# Designing a minibinder against an Actinomadura DUF2147 domain

This site poses two chemical problems at once. A hydrophobic pocket between β-strands offers burial to a nonpolar side chain, while the loops beside it mix acidic groups with an aromatic ring and need polar partners as well as packing. The target is a DUF2147 domain-containing protein from Actinomadura, possibly one domain of it, and the binder is a 94-residue miniprotein. All structures and binding outcomes here are computational predictions, and none comes from an assay.

Target sequence: MTILLIPACSNGSAPITGKWRRGQHGETVEFRSDGTVALQDEYAGCTGDYKEEKKKRTYRINLDCGVSRASVTGVVSSDGKRLTVTSIEGKKGEYTRLSG

Starting binder: MLDELKRYFRRKEEVNDSVEFTEISDDSFTVTNKDTGESAYLELIDDNRLVVTYTDSKGRTYTYTFTREQLRDRAFFRRFIQFLLYLLKIFLFA

In silico complex, binder last:
């Protein structure tokens, strides 16, 4: 009788999951556990998806903003409190985690 | 109306290195994408018309006119903001 040990490969929330804000008054972005993302400011918004890449704490983020689309790379800091987003052109945006 | 637009683009300048906001007068301002050289000059004329003069990266200009009445409609105003962002290639996320 072979005993099957099935490891519990539960990936709690990925490091990127949750809400983030760019600066004090910038847009907010929410990464949901189902792999979707929503980005919003007062007048405009985007939705999309994200996937983890091979490199740790690194994500490909794809956004649909209506008339435009973007694909960017997001890296979560080791302490989980900062998210750096880099466009294909190398432009960077810095986000701080919004926690309760 | 114009104050709300100024506040919005001042905030964009704070977080987006590509965005330059320049107040010209109480009734006018310019937003520039520093990476592309594109700009939009917005001016409120006769308290009733907002004129947008867009300058592309090659220096060609295009003029768009909107009425105060159109811009009081919140759905239209949201699309107007999105239109400006699209013209200037100011992307929300980067």
């Amino acid at each position: 009788m072979t005993i099957l040990l099935i490891p519990a490969c539960s990936n709690g929330s990925a490091p990127i999951t949750g809400k983030w804000r760019r600066g004090q008054h910038g847009e907010t972005v929410e990464f949901r556990s189902d792999g979707t993302v929503a980005l919003q400011d007062e007048y405009a918004g985007c939705t999309g998806d994200y996937k983890e890449e091979k490199k740790k704490r690194t994500y490909r983020i794809n956004l649909d903003c209506g008339v435009s689309r973007a694909s960017v790379t997001g890296v979560v800091s080791s302490d989980g409190k900062r998210l750096t987003v880099t466009s294909i052109e190398g432009k960077k945006g810095e986000y701080t985690r919004l926690s309760g | 109306m114009l104050d709300e637009l100024k506040r919005y683009f001042r905030r964009k300048e704070e977080v987006n290195d590509s965005v330059e906001f320049t107040e010209i007068s109480d009734d006018s301002f310019t937003v520039t994408n520093k990476d592309t050289g594109e700009s939009a000059y917005l001016e409120l004329i006769d308290d009733n018309r907002l004129v947008v003069t867009y300058t592309d990266s090659k220096g060609r200009t295009y003029t768009y006119t909107f009425t105060r009445e159109q811009l009081r409609d919140r759905a239209f105003f949201r699309r107007f903001i999105q239109f400006l962002l699209y013209l200037l290639k100011i992307f929300l996320f980067a």

At the start, the binder's C-terminal tail puts F93 in the pocket, among target V29, L39, I61, L63, V72, V85 and Y95. Binder helix 1 runs along target R22, H25, E27, D41 and E42, and meets helix 3 around target Y43. Binder S18 and D35 engage target K91. Each design adds a few mutations to the best design so far and is compared with it.

## The pocket and its flanking helices

Y8R/D35A/F93L ranks far worse than the start. No reliable pose emerges, so only the old contacts can be read. Binder Y8 loses the ring that hydrogen-bonds to target D41 and packs on Y43, alanine cannot keep the salt bridge to target K91, and the pocket residue shrinks. Any of these could be responsible.

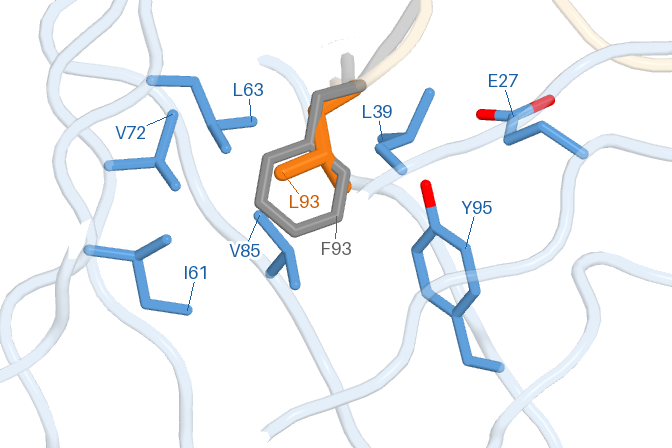
F93L, with the old side chain in gray, the new one in orange, and target residues including L39, L63, V72 and Y95 in blue. The close-ups each come from a single predicted structure, whose polar contacts are dashed; the discussion ignores those that don't recur across predictions.

Y8N/V15H/Y86I also scores far below the start, again without a dependable pose. The mutations replace binder side chains that lie against target D41 and Y43, R22, and V67, respectively. Both this design and the previous one remove Y8, which suggests that it matters without isolating it.

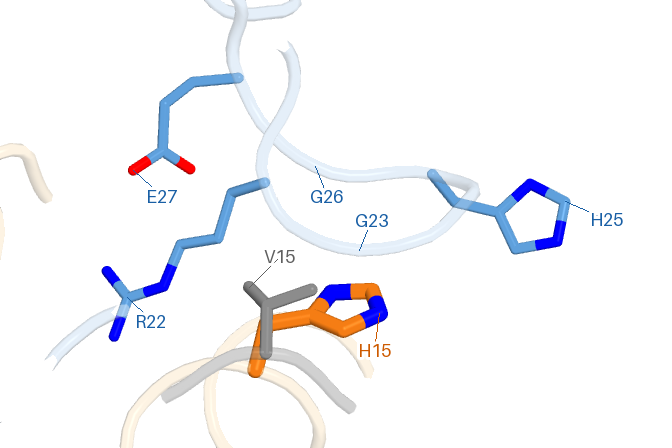
V15H beside target R22, H25, G26 and E27.

R74K/F93M is predicted to improve binding and becomes the best design so far. Binder position 74 goes from grazing target Y43 to having no stable contact. M93 keeps most of the pocket packing and adds a backbone hydrogen bond to target E27, while binder R7 gains a salt bridge to target E42. Flexible methionine may let the tail settle better than a rigid ring does, though the two mutations are not separated.

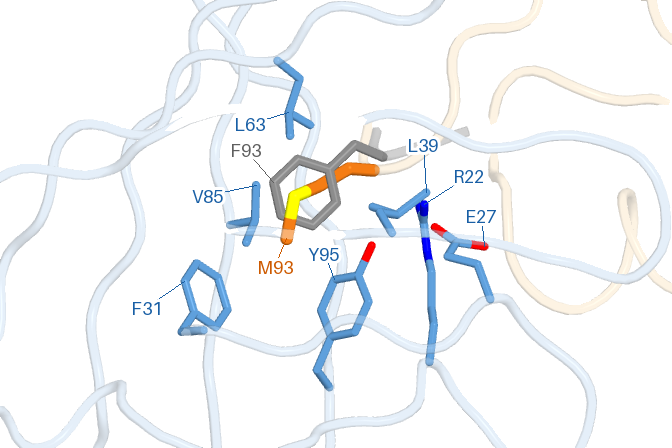
F93M among target E27, L39, L63, V85 and Y95.

## Around target Y43 and the pocket rim

With E4K/R78K, predicted affinity is lower. Binder E4 hydrogen-bonds to target Y43 and packs against it, whereas K4 hardly reaches it. K78 still lies on that ring but loses the arginine's hydrogen bonds to the backbone of target E42 and Y43. Keeping the charge at 78 apparently does not replace a guanidinium group, which can span neighboring carbonyls.

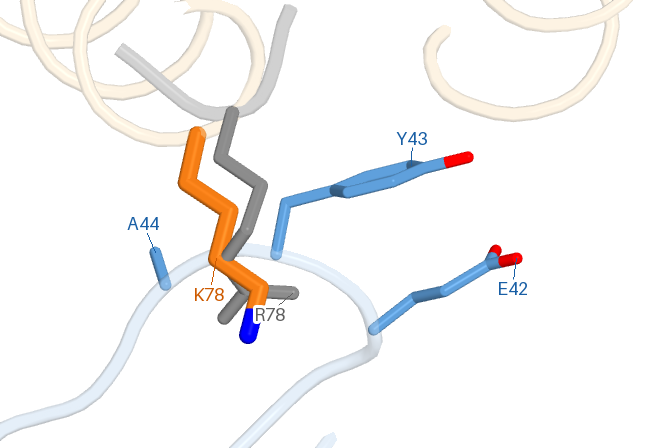
R78K next to target E42, Y43 and A44.

E14Y/M93F ranks far worse. Y14 gives up the hydrogen bond that binder E14 makes to target H25. The restored phenylalanine fills the pocket but lacks the backbone bond to target E27, and the bridge from binder R7 to target E42 disappears. This fits a preference for methionine, although position 14 may share the cost.

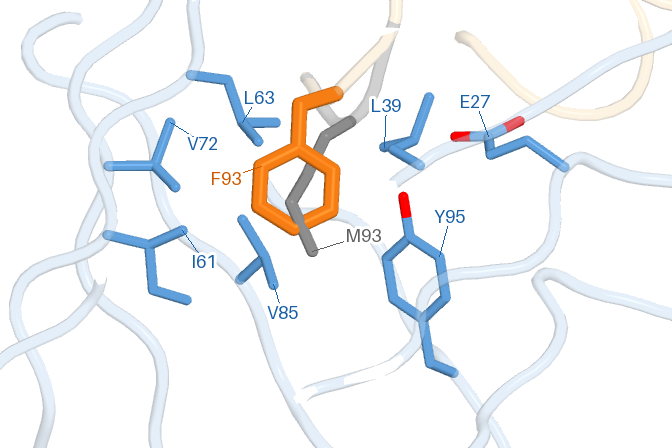
M93F surrounded by target L39, I61, L63, V72, V85 and Y95.

F77T/L92H is predicted to be neutral and is not carried forward. T77 leaves target Y43, and H92 trades the leucine's packing on target L39, A44, G45 and C46 for a backbone hydrogen bond to target R22. Binder Y86 gains contacts with target G45 and C65, and binder F91 with target L39. These may offset the losses, which include the helix 1 links from R7 to target E42 and from E14 to target H25.

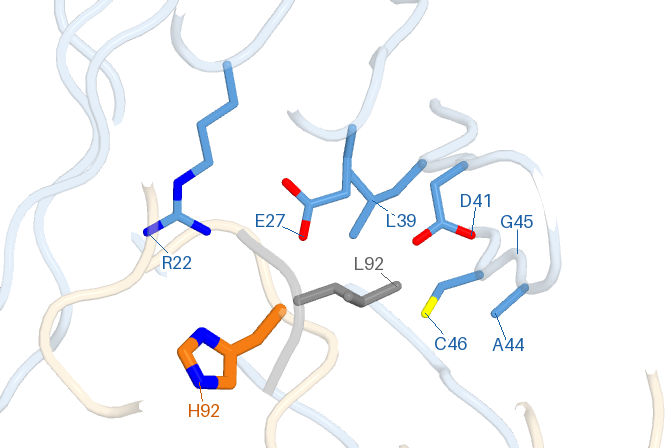
L92H near target R22, L39, A44, G45 and C46.

E14D/I81P is predicted to be strongly deleterious. The shorter D14 only brushes target H25. P81 still packs on target Y43, but proline lacks the amide hydrogen a helix needs and may distort helix 3. Binder E4 also lets go of target Y43, and binder R7 of target E42, consistent with a disturbance spreading to helix 1.

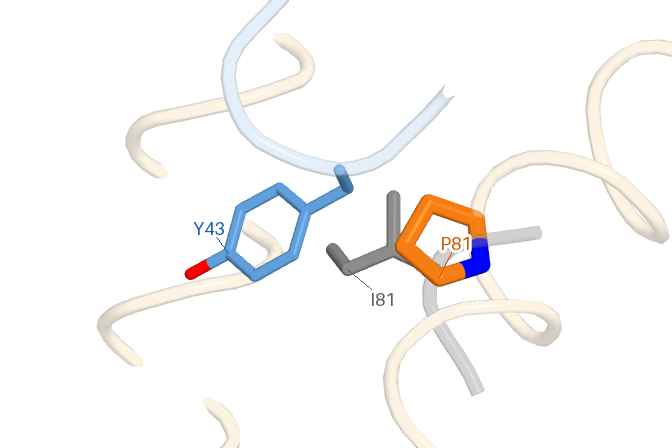
I81P against target Y43.

## Helix 1 and the polar edge

V15E/N16W scores below the best design so far. Binder position 15 keeps its backbone hydrogen bond to target R22 but loses its packing on R22 and G26, and now places a carboxylate near target E27. W16 adds packing on target R22, which may be too little to pay for that repulsion. The bonds from binder E14 to target H25 and binder M93 to target E27 also go.

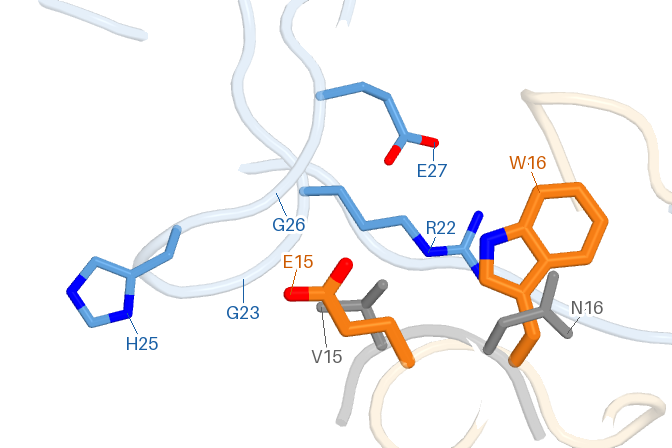
V15E and N16W alongside target R22, H25, G26 and E27.

Y8T/R11Q is predicted to impair binding severely. T8 still touches target Y43 but no longer reaches D41, and Q11 keeps neither the arginine's packing on target H25 nor its salt bridge to E42. Binder K12, E14 and V15 lose contacts too. Helix 1 seems to loosen as a whole, and small gains in the tail do not compensate.

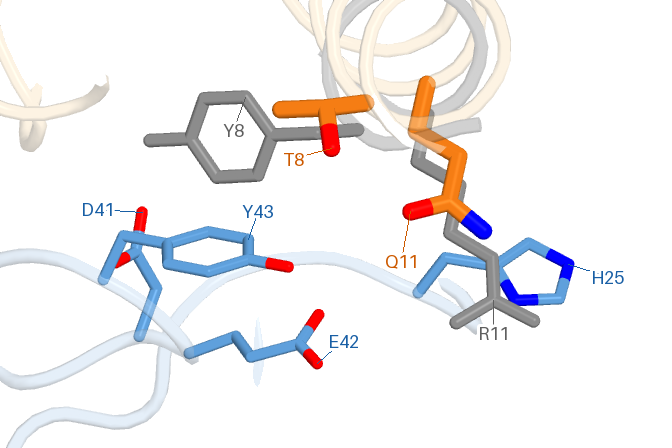
Y8T and R11Q facing target H25, D41, E42 and Y43.

E4Q/E14K ranks worse. Q4, despite its similar shape, loses the hydrogen bond to target Y43, and K14 makes no lasting contact in place of the bond to target H25. A carboxylate may be the better acceptor at each site. Binder R7 also loses target E42, and binder F91 moves off target S68.

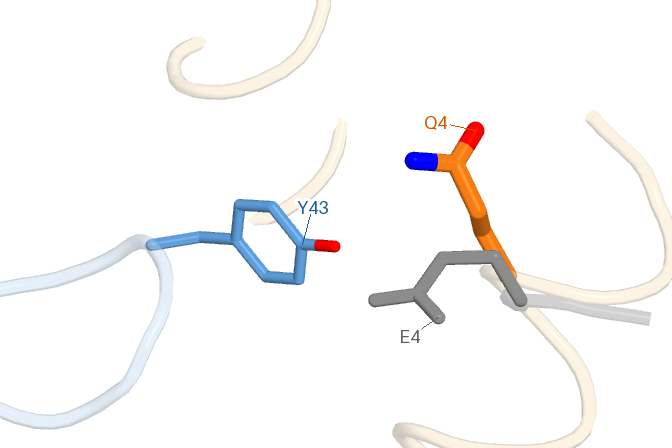
E4Q beside target Y43.

## The C-terminal tail and its neighbors

Y86F/A94Q raises predicted affinity, and both mutations are carried forward. F86 packs on target V67 as the tyrosine does, so the hydroxyl appears dispensable against this nonpolar residue. Binder A94 makes only glancing contacts, whereas Q94 forms a backbone hydrogen bond to target R22, and binder L92 adds packing on target E27. A better-seated tail is a plausible cause, but neither mutation is tested alone.

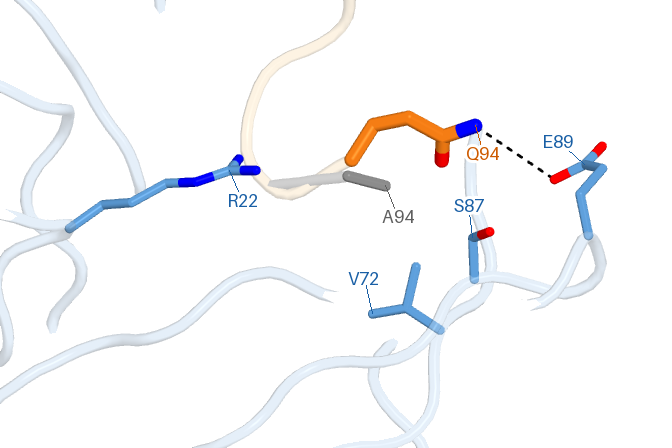
A94Q near target R22, V72, S87 and E89.

S18Y/M93Y scores far below this new best. Y18 packs on target K91 in place of hydrogen-bonding to it. Y93 bonds to target Y95 but loses V29, L39, I61 and the backbone link to E27. The pose shifts, and binder Q94 releases target R22. A rigid ring with a polar tip probably suits this pocket poorly.

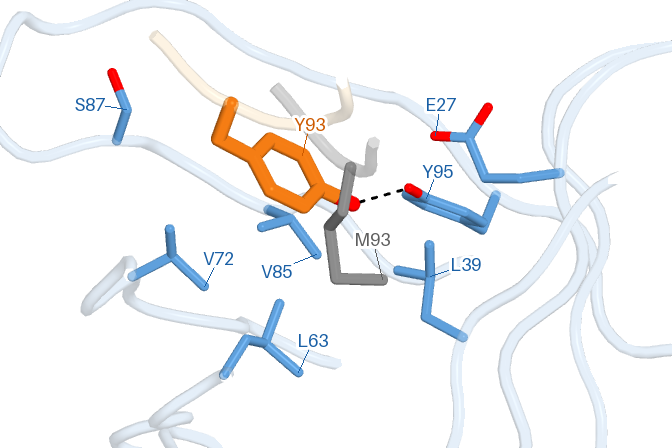
M93Y, with the old binder laid onto the new pose, among target L39, L63, V72, V85 and Y95.

F77M/F91K is predicted to impair binding greatly. M77 still packs on target Y43, while the binder's new lysine abandons the contact that F91 makes with target S68. Binder L92 and M93 both lose target E27. Since the earlier design containing F77T is neutral, the change at 91 is the likelier cause, perhaps because the ring helps position the tail.

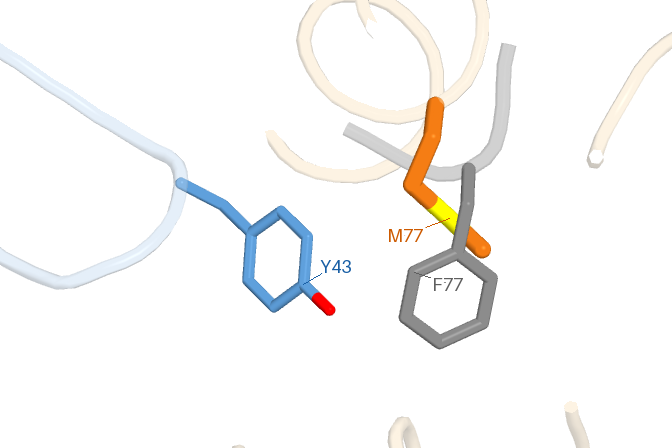
F77M against target Y43.

R11W/L92A/Q94F ranks far worse despite many new contacts. W11 hydrogen-bonds to the backbone of target H25 and packs on G26 and D41. F94 exchanges its bond to target R22 for packing across target V72, V85, T86, S87, K91 and K92. Meanwhile, A92 keeps only target L39 from the leucine's broad footprint, binder M93 loses target V72, and binder K12 loses its bridge to target E27. The added aromatic surface seems to come at the expense of the existing fit.

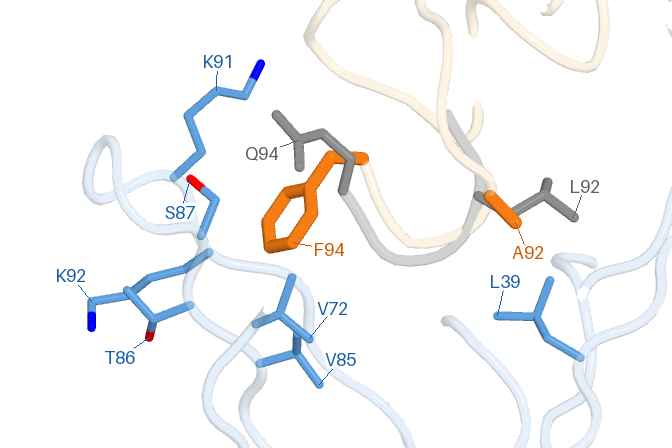
Q94F and L92A with target L39, V72, V85, T86, S87, K91 and K92.

## Helix 3 and the outer contacts

For D35S/Q82F, predicted affinity is much lower. S35 cannot form the salt bridge to target K91. F82 finds target V67 but gives up the glutamine's hydrogen bond to the backbone of target Y43 and its packing on A44. Each mutation removes a polar interaction, and the new nonpolar contact apparently does not make up for them.

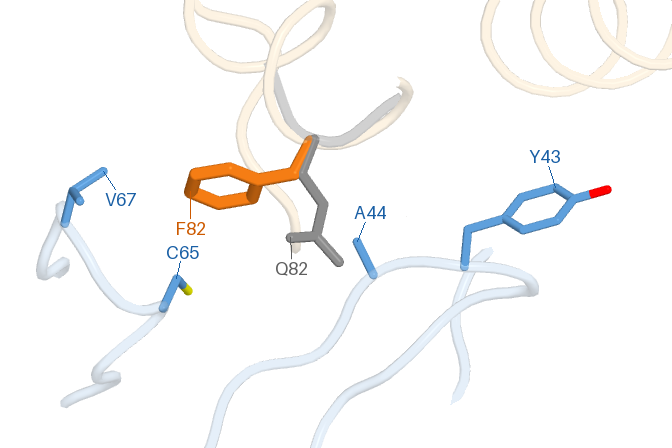
Q82F near target Y43, A44, C65 and V67.

R11N/E23D/I81V is predicted to be beneficial and becomes the best design so far. N11 packs on target H25 and V81 on target Y43, as their larger predecessors do, while binder position 23 stays off the interface. An unfavorable approach between binder E4 and target E42 disappears, as does the packing of binder Q82 on target A44. Relief of repulsion may help, but the contacts do not clearly explain the gain.

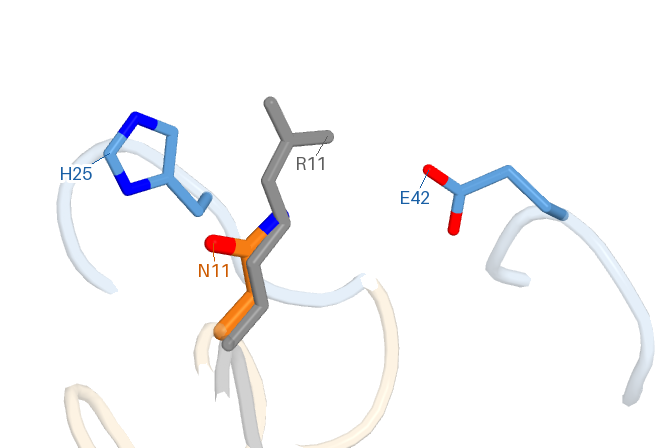
R11N beside target H25 and E42.

S18L/F77H scores below that design. L18, like tyrosine earlier, replaces a hydrogen bond to target K91 with packing, which suggests that this lysine prefers a small polar partner. H77 stays on target Y43, although binder E4 no longer packs there. Either mutation could contribute.

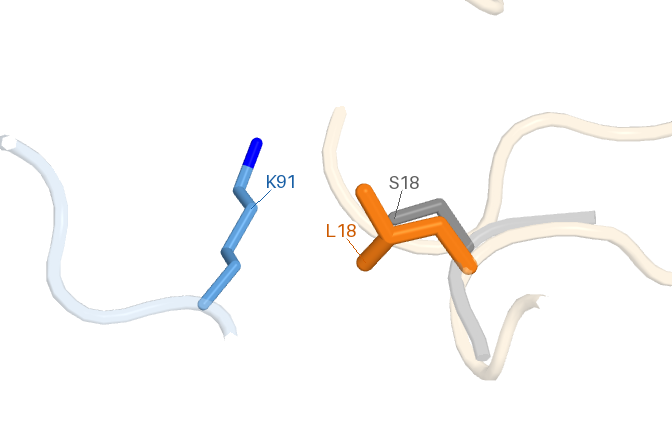
S18L next to target K91.

R78Q/V81F/Q82E is predicted to be highly deleterious. Q78 and E82 both lose their hydrogen bonds to the target backbone around E42 and Y43. Glutamate has no side-chain donor for a carbonyl and brings more negative charge toward an acidic loop. F81 extends its packing to target A44, but its bulk may crowd the site, and binder E4 loses its bond to target Y43.

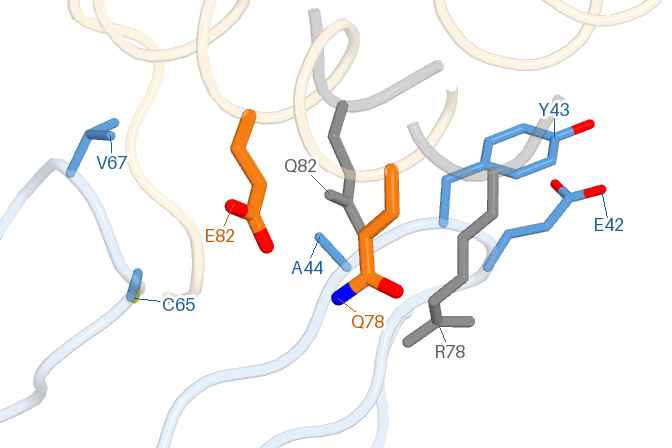
R78Q and Q82E by target E42, Y43, A44, C65 and V67.

## The whole interface

The best design overall carries R11N/E23D/R74K/I81V/Y86F/F93M/A94Q. It ranks far better than the start, and its interface is predicted with confidence.

Final binder: MLDELKRYFRNKEEVNDSVEFTDISDDSFTVTNKDTGESAYLELIDDNRLVVTYTDSKGRTYTYTFTREQLRDKAFFRRFVQFLLFLLKIFLMQ

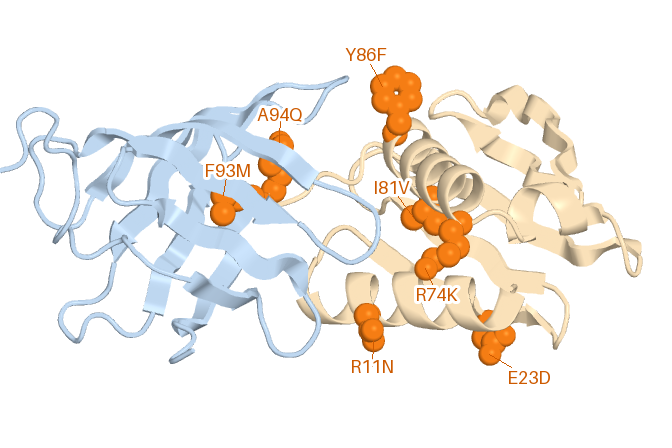
The final complex, with the target in pale blue, the binder in pale orange, and side chains that differ from the start as orange spheres.

## What the target wants

Because every design changes several residues, these preferences are inferences. In the pocket, the predictions favor a flexible, nonpolar methionine at binder position 93, with the tail's backbone bonded to target E27 and R22. The best design flanks it with F91 on target S68, L92 across the rim, and Q94. Position 92 has some latitude, since the design with histidine there is neutral.

Around target D41, E42 and Y43, the predictions favor hydrogen bonding combined with packing: a tyrosine at binder position 8, a carboxylate at 4, and the donors R78 and Q82 for the target's backbone. A modest aliphatic residue suffices at 81, and a nonpolar ring at 86 suits target V67. Along the polar edge, the favored binder keeps K12 between target E27 and D41, E14 at target H25, V15 on target R22, and S18 and D35 at target K91. Position 11 does not need a positive charge.

The predictions argue against tyrosine in the pocket, proline in helix 3, lysine at binder position 91, and new acids at 15 or 82. They also disfavor trading an established hydrogen bond or salt bridge for a bulky hydrophobic side chain, even when that adds contact surface.